Q: The target is phage PVL protein, with this sequence: MSTVTIKVKELMSLDETIKYAWENDIRSETYFSEDEEGIYVNVDKDGDISIGYEDVITPYELFVVEKEVSINESNVIPKLLVKRKSTNDYKLYEDDTIESFGIYEGDNDLEAFYMVQKDKTLTLLWKDGEMIEGGM

The starting minibinder is: NRAERREESAKRIIEFLRESLENLEVVSVLSDEDLPEEAEDGDIPPPFVIKFRRKSDEDEDEDQ

The two are predicted to dock like this:
Amino acid sequence: MSTVTIKVKELMSLDETIKYAWENDIRSETYFSEDEEGIYVNVDKDGDISIGYEDVITPYELFVVEKEVSINESNVIPKLLVKRKSTNDYKLYEDDTIESFGIYEGDNDLEAFYMVQKDKTLTLLWKDGEMIEGGM
Amino acid sequence: NRAERREESAKRIIEFLRESLENLEVVSVLSDEDLPEEAEDGDIPPPFVIKFRRKSDEDEDEDQ
Repeated sequence: MSTVTIKVKELMSLDETIKYAWENDIRSETYFSEDEEGIYVNVDKDGDISIGYEDVITPYELFVVEKEVSINESNVIPKLLVKRKSTNDYKLYEDDTIESFGIYEGDNDLEAFYMVQKDKTLTLLWKDGEMIEGGM
Repeated sequence: NRAERREESAKRIIEFLRESLENLEVVSVLSDEDLPEEAEDGDIPPPFVIKFRRKSDEDEDEDQ
């Protein structure tokens, strides 16, 4: 069982994004709205926050924030996408661990496991018996 | 009109953020109505920008 580091994408409201940036001393970074390309939160080199929008922005706008997380086969993954060799298709499971699928059996049917990120992108976690560093 | 919608959104956001965050200081509210229209690749910010500062971290160097 090996531990790897991956980037997890979180969705944060406007106030949560600003608080995150301040608590973590973020500088020179831009966070984009999940579904509105013209809306952003920028943190400059001095830590000042700029919020940009075209016509309207609400307090409930969500922004994509990436965090590094250390995981292994024992971690519970909220949305776990599993590819099996026998069916050559993908099935989605919620709140499961990679190890719960019998990965330690010598003749297992498992090809790959992916995390489904909150922005709906996929990150490869495990392939052919090994955890994948950085989610390549 | 658009100018009114932009300003109404800014007032709502500032009010919301002042209630949700401590030590928030509004630095500026910019209306960029004369912004060039050639901002297709994101070289130009959106037409309306609100700038904020964290009061406690930024005030130490400027007092006195």

A: Every structure and binding outcome here is computed, not measured.

Q: What happens if the binder changes isoleucine 13 to histidine, proline 46 to methionine and glutamate 58 to alanine?

A: The candidate ranks far worse, with no reliable pose. Only Ile13 has steady contacts beforehand, against the target's Leu14, Ile57, Thr58 and Pro59. A polar ring probably suits that greasy patch poorly, though the changes aren't separated.

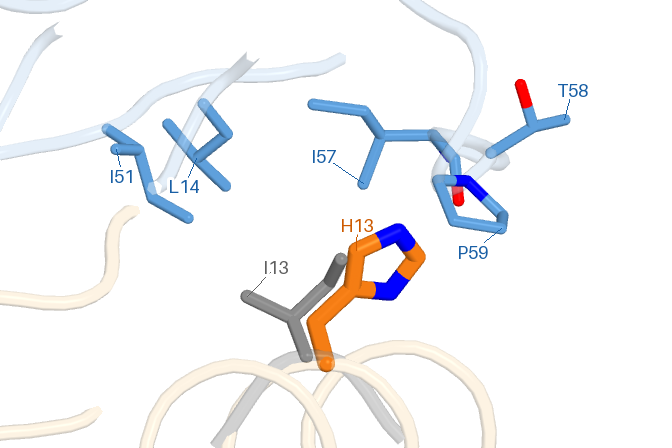
Isoleucine 13 to histidine, with the old side chain gray, the new one orange, and target residues including Leu14 and Ile57 blue. Here and below, any dashes link polar atoms that lie close in one sampled model; the description keeps to bonds found in a majority of the models.

Q: What about arginine 6 to glutamine, isoleucine 44 to glycine and proline 47 to asparagine?

A: This is predicted to improve binding and becomes the template for further changes. In the first helix, Gln6 keeps arginine's contacts with target Tyr53, Glu54 and Asp55 and adds packing against Tyr53. In the loop, Asn47 grazes the target and Gly44 makes no lasting contact. Any of them could contribute.

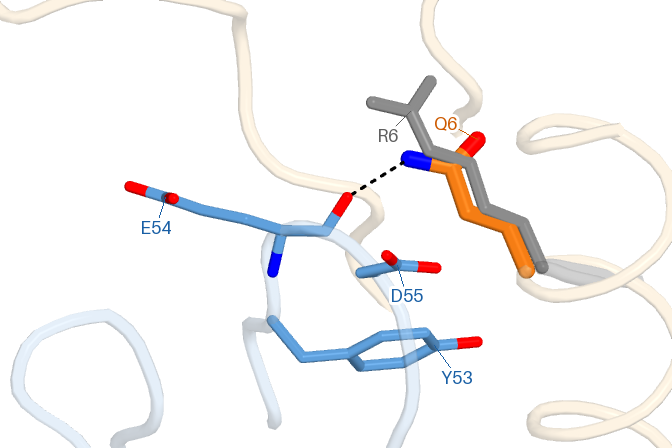
Arginine 6 to glutamine, beside target Tyr53, Glu54 and Asp55.

Q: And glutamine 6 to aspartate, arginine 12 to phenylalanine and phenylalanine 48 to tryptophan?

A: Together they are predicted to impair binding. Asp6 puts a negative charge beside target Asp55, which loses its salt bridge to binder Arg5. Repulsion is a plausible cause, since both new aromatic residues keep their predecessors' contacts.

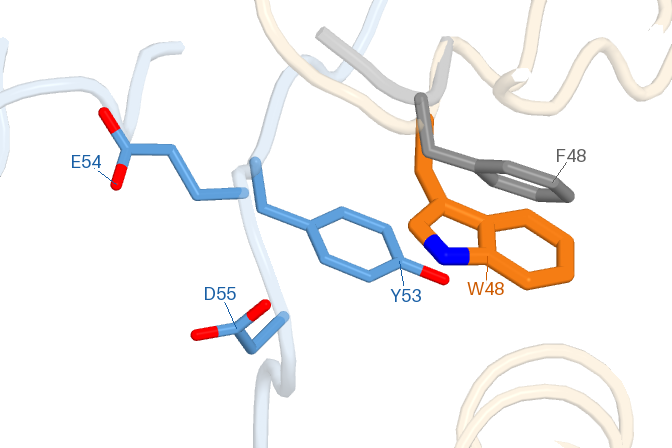
Phenylalanine 48 to tryptophan, near target Tyr53, Glu54 and Asp55.

Q: How do glutamine 6 to leucine, glutamate 22 to valine and leucine 24 to valine fare?

A: They rank worse. Leucine cannot supply glutamine's hydrogen bond to the target's Glu54 backbone. Val24 still rests on target Trp22, while position 22 loses its faint touch there. Which difference matters is unclear.

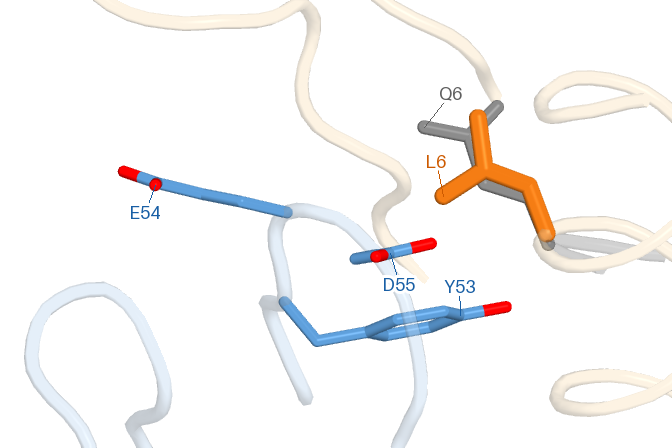
Glutamine 6 to leucine, beside target Tyr53, Glu54 and Asp55.

Q: What of leucine 21 to isoleucine, proline 45 to asparagine and phenylalanine 52 to alanine?

A: These are predicted to be helpful, and all enter the template. Ile21 stays on target Asp15 and Ile18 but trades Trp22 for Lys19, while binder Ser20 gains hydrogen bonds to Asp15 and Lys19. Ala52 gives up packing on target Ile51 but keeps its backbone bond to Ile49, and Asn45 brushes target Glu54. The end of the helix may sit more snugly.

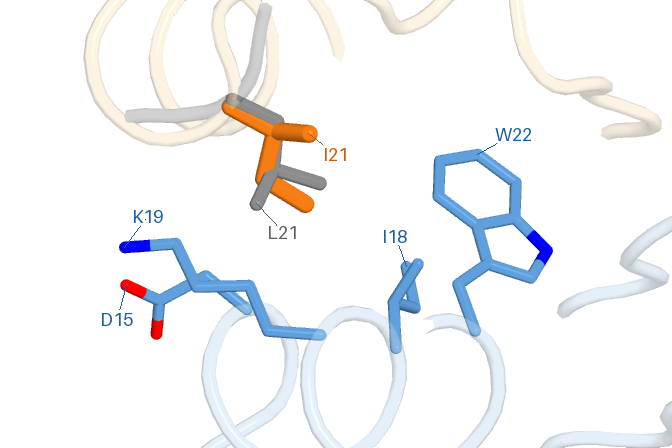
Leucine 21 to isoleucine, among target Asp15, Ile18, Lys19 and Trp22.

Q: Suppose we change glutamine 6 to arginine, aspartate 43 to glycine and alanine 52 to valine?

A: The ranking barely moves, so the template stays. Val52 adds packing on target Trp22 and Ile49, but binder Leu24 leaves Trp22 and Arg6 lacks glutamine's packing on target Tyr53. Gains and losses may cancel.

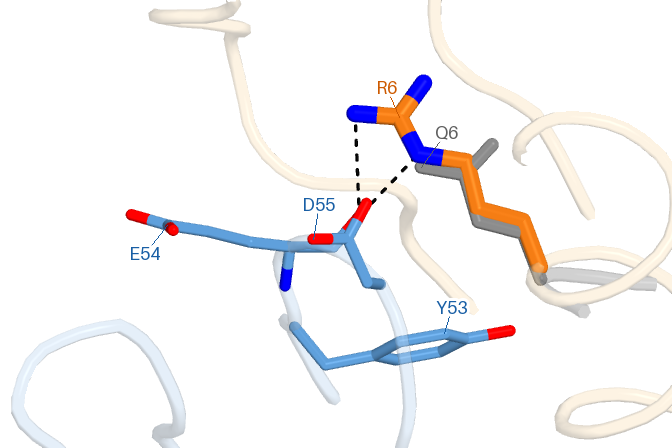
Glutamine 6 to arginine, beside target Tyr53, Glu54 and Asp55.

Q: What follows from alanine 10 to threonine, leucine 17 to histidine and arginine 54 to glutamine?

A: They are predicted to impair binding severely. Leu17 lies against target Leu14, Asp15 and Ile18, whereas His17 reaches only Leu14, and its polarity may be unwelcome there. Gln54 loses arginine's hydrogen bond to the target's Trp22 backbone. Thr10 bonds to target Tyr53, but binder Gln6 loses its hydrogen bonds.

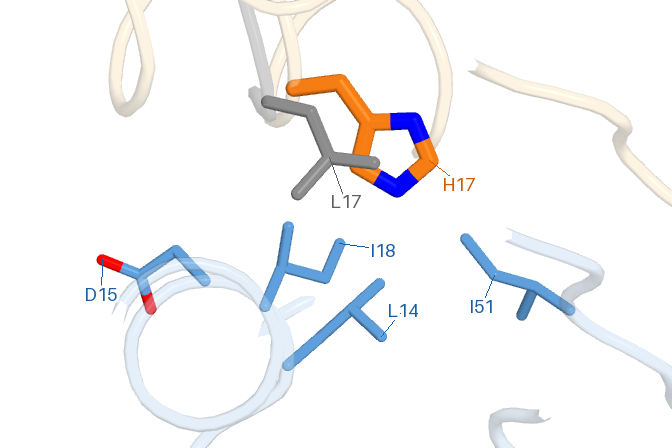
Leucine 17 to histidine, near target Leu14, Asp15, Ile18 and Ile51.

Q: And serine 9 to glutamate, aspartate 43 to glutamate and proline 46 to valine?

A: That set is predicted to be harmless, without displacing the template. Glu9 exchanges serine's contacts with target Tyr53 and Ile57 for Val56. Val46 lies on target Gly38, Tyr40 and Gly52, and Glu43 hardly reaches the surface. New contacts from binder Asn45 and Asn47 to target Glu54 may offset Gln6's lost bond there.

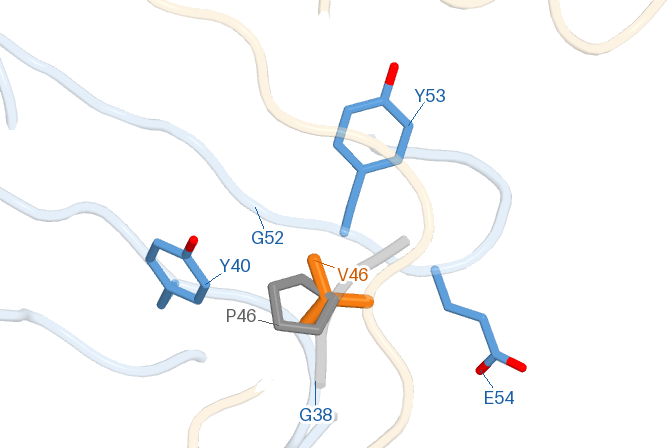
Proline 46 to valine, with target residues including Gly38, Tyr40 and Gly52.

Q: How about arginine 12 to alanine, isoleucine 50 to alanine and arginine 54 to phenylalanine?

A: This candidate ranks far worse and cannot be placed with confidence. In the template, Ile50 leans on target Tyr53 and Arg54 bonds to the target's Trp22 backbone. Losing those side chains probably costs more than losing Arg12, which only skims target Pro59.

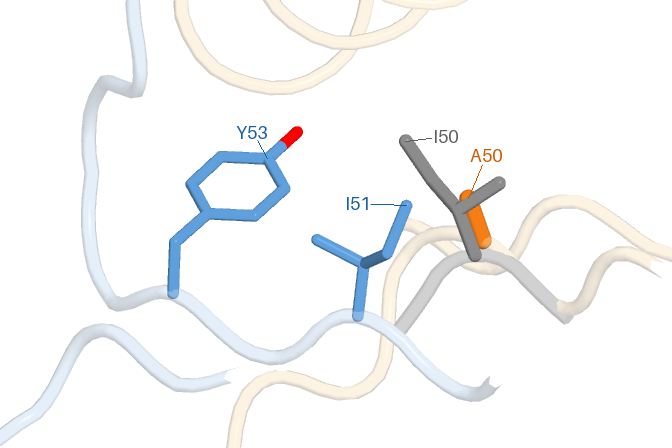
Isoleucine 50 to alanine, beside target Ile51 and Tyr53.

Q: What do serine 9 to leucine, asparagine 23 to leucine and proline 46 to glutamine do?

A: They are predicted to be harmful. Leu9 loses serine's hydrogen bond to the target's Ile57 backbone, Gln46 loses proline's packing around target Tyr40, and position 23 remains peripheral. Binder Ala10 and Ile13 also lose contacts, suggesting a less well seated helix.

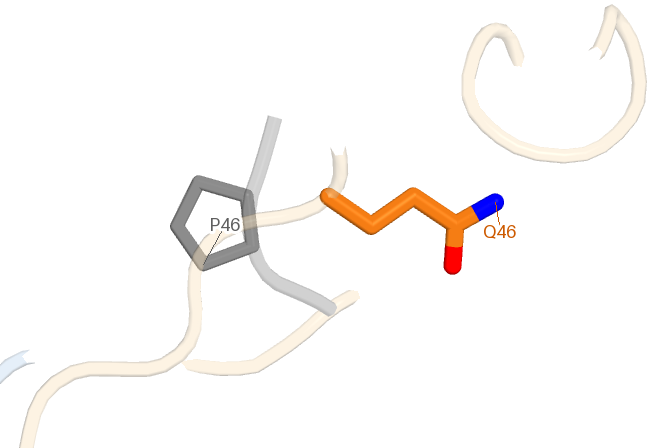
Proline 46 to glutamine, with the old binder laid onto the new pose.

Q: And glutamine 6 to arginine, isoleucine 21 to asparagine and isoleucine 50 to asparagine?

A: The result ranks far worse, with no dependable pose. Arg6 is tolerated in earlier designs, so suspicion falls on the asparagines. They put polar amides where Ile21 meets target Ile18 and where Ile50 meets target Tyr53.

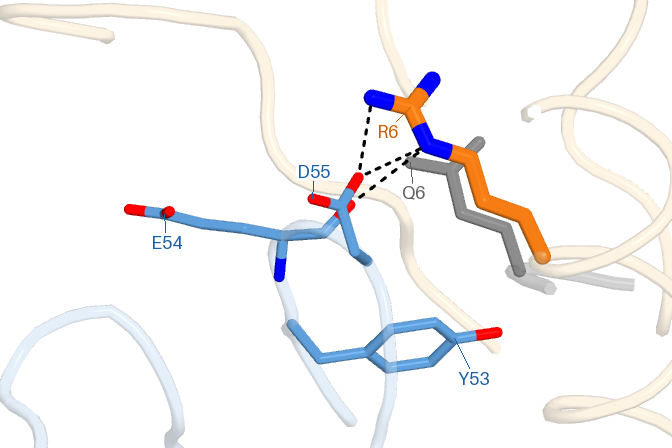
Glutamine 6 to arginine, near target Tyr53, Glu54 and Asp55.

Q: What comes of phenylalanine 48 to methionine, arginine 53 to asparagine and arginine 54 to histidine?

A: This combination is predicted to impair binding. The pose shifts: Met48 pairs its backbone with target Ile51 instead of Tyr53, taking over from binder Ile50. His54 loses arginine's hold on target Trp22, which Asn53 only grazes. The original side chains may help keep the strands aligned.

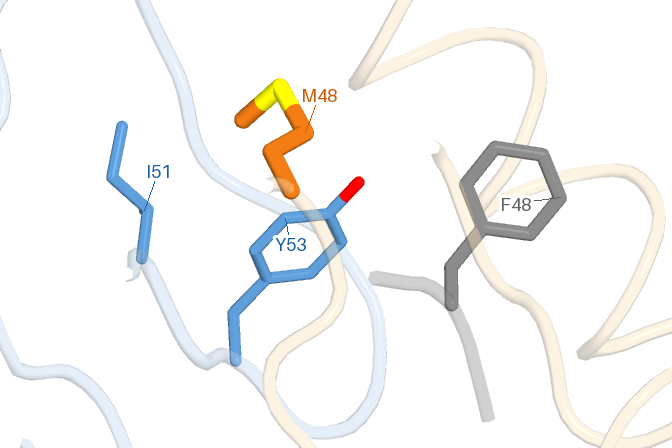
Phenylalanine 48 to methionine near target Ile51 and Tyr53, with the old binder laid onto the new pose.

Q: How about arginine 2 to serine, arginine 12 to glutamate and leucine 17 to asparagine?

A: These are predicted to be very harmful, and no trustworthy pose emerges. Asn17 probably suits the target's nonpolar Leu14 and Ile18 poorly. The candidate also drops Arg2, which bonds to the target's Glu54 backbone, and becomes more negative against an acidic target.

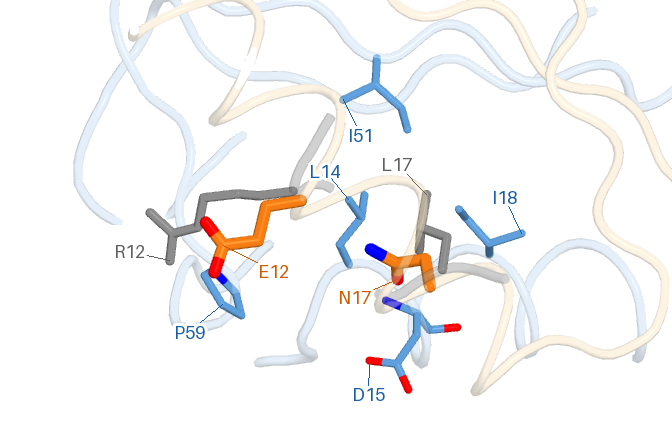
Leucine 17 to asparagine and arginine 12 to glutamate, with target residues including Leu14, Ile18 and Pro59.

Q: And leucine 17 to valine, aspartate 43 to asparagine and asparagine 45 to tyrosine?

A: It ranks about level, leaving the template in place. Val17 reaches only target Leu14, Tyr45 settles against target Glu54, and Asn43 has no steady partner. Histidine has the same reduced contact at 17 in a far poorer candidate, hinting that nonpolar character matters more than reach.

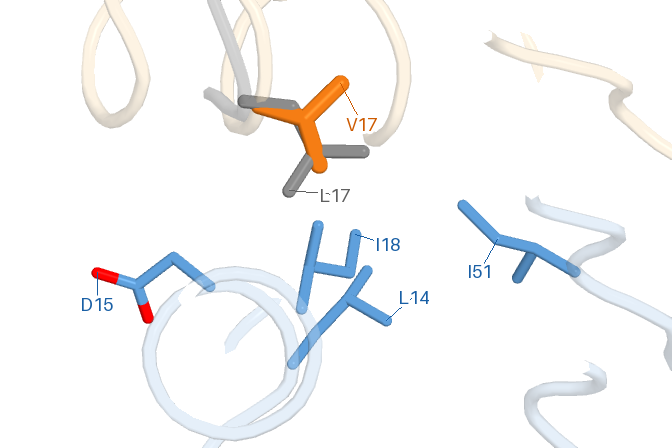
Leucine 17 to valine, near target Leu14, Asp15, Ile18 and Ile51.

Q: What about serine 20 to aspartate, isoleucine 21 to valine and alanine 52 to leucine?

A: They are predicted to be harmless but aren't carried forward. Asp20 replaces a hydrogen bond to target Asp15 with a nearby like charge. Val21 swaps target Ile18 for Trp22, and Leu52 adds packing on target Ile49, which may compensate.

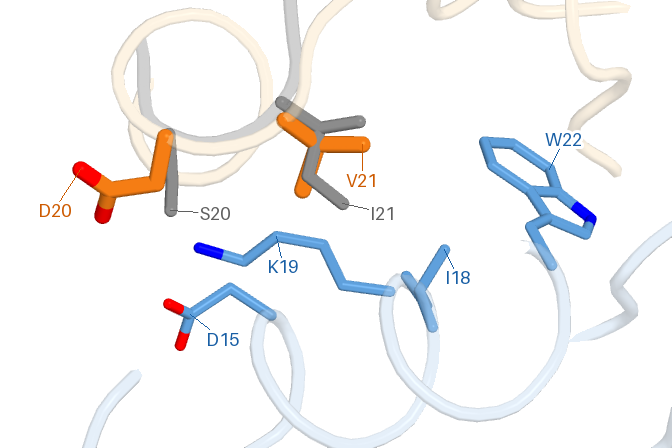
Isoleucine 21 to valine and serine 20 to aspartate, beside target Asp15, Ile18, Lys19 and Trp22.

Q: What happens with valine 29 to alanine, aspartate 43 to proline and proline 46 to valine?

A: The candidate ranks better and becomes the template. The contacts don't explain why: positions 29 and 43 have no steady ones before or after, and Val46 merely brushes target Tyr53 and Glu54, whereas proline rests on Tyr40, Gly52 and Tyr53.

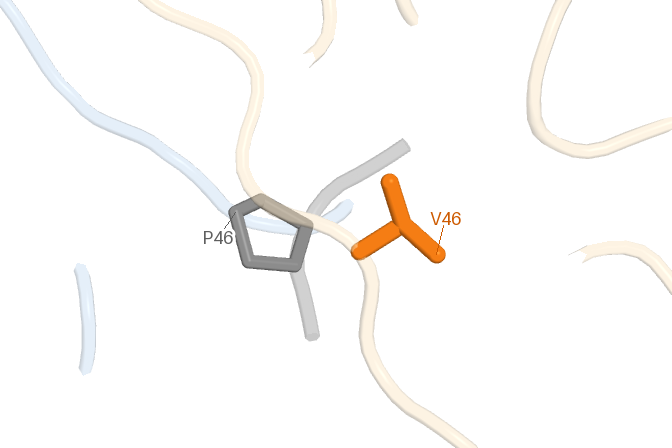
Proline 46 to valine, with the old binder laid onto the new pose.

Q: Which design is best overall?

A: That latest template, which ranks far better than the start and has a confidently predicted interface. It carries Gln6, Ile21, Ala29, Pro43, Gly44, Asn45, Val46, Asn47 and Ala52.

Its sequence is: NRAERQEESAKRIIEFLRESIENLEVVSALSDEDLPEEAEDGPGNVNFVIKARRKSDEDEDEDQ

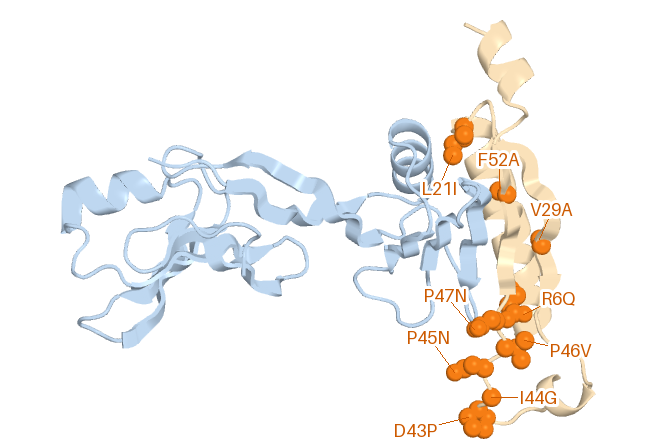
The final complex, with the target pale blue, the binder pale orange and side chains that differ from the start as orange spheres.

Q: So what does this target want from a binder?

A: The predictions favor nonpolar side chains at binder positions 13, 17 and 21, covering target Leu14, Ile18 and Pro59, with Phe16 alongside. Around them, binder Arg5 pairs with target Asp55, while Gln6, Ser9 and Ser20 offer hydrogen bonds, though those three tolerate some substitutions.

They also favor a binder strand paired with the backbone of target Ile49, Ile51 and Tyr53. Aromatic Phe48 and nonpolar Ile50 lie against that tyrosine, Arg54 holds target Trp22, and alanine suffices at 52. The binder's loop from 43 to 47 accepts more variety.

Because the changes come in groups, individual lessons are inferences. Still, the predictions argue against polar residues at binder positions 13, 17, 21 and 50, aspartate or leucine at 6, shrinking Ile50 and replacing Arg54.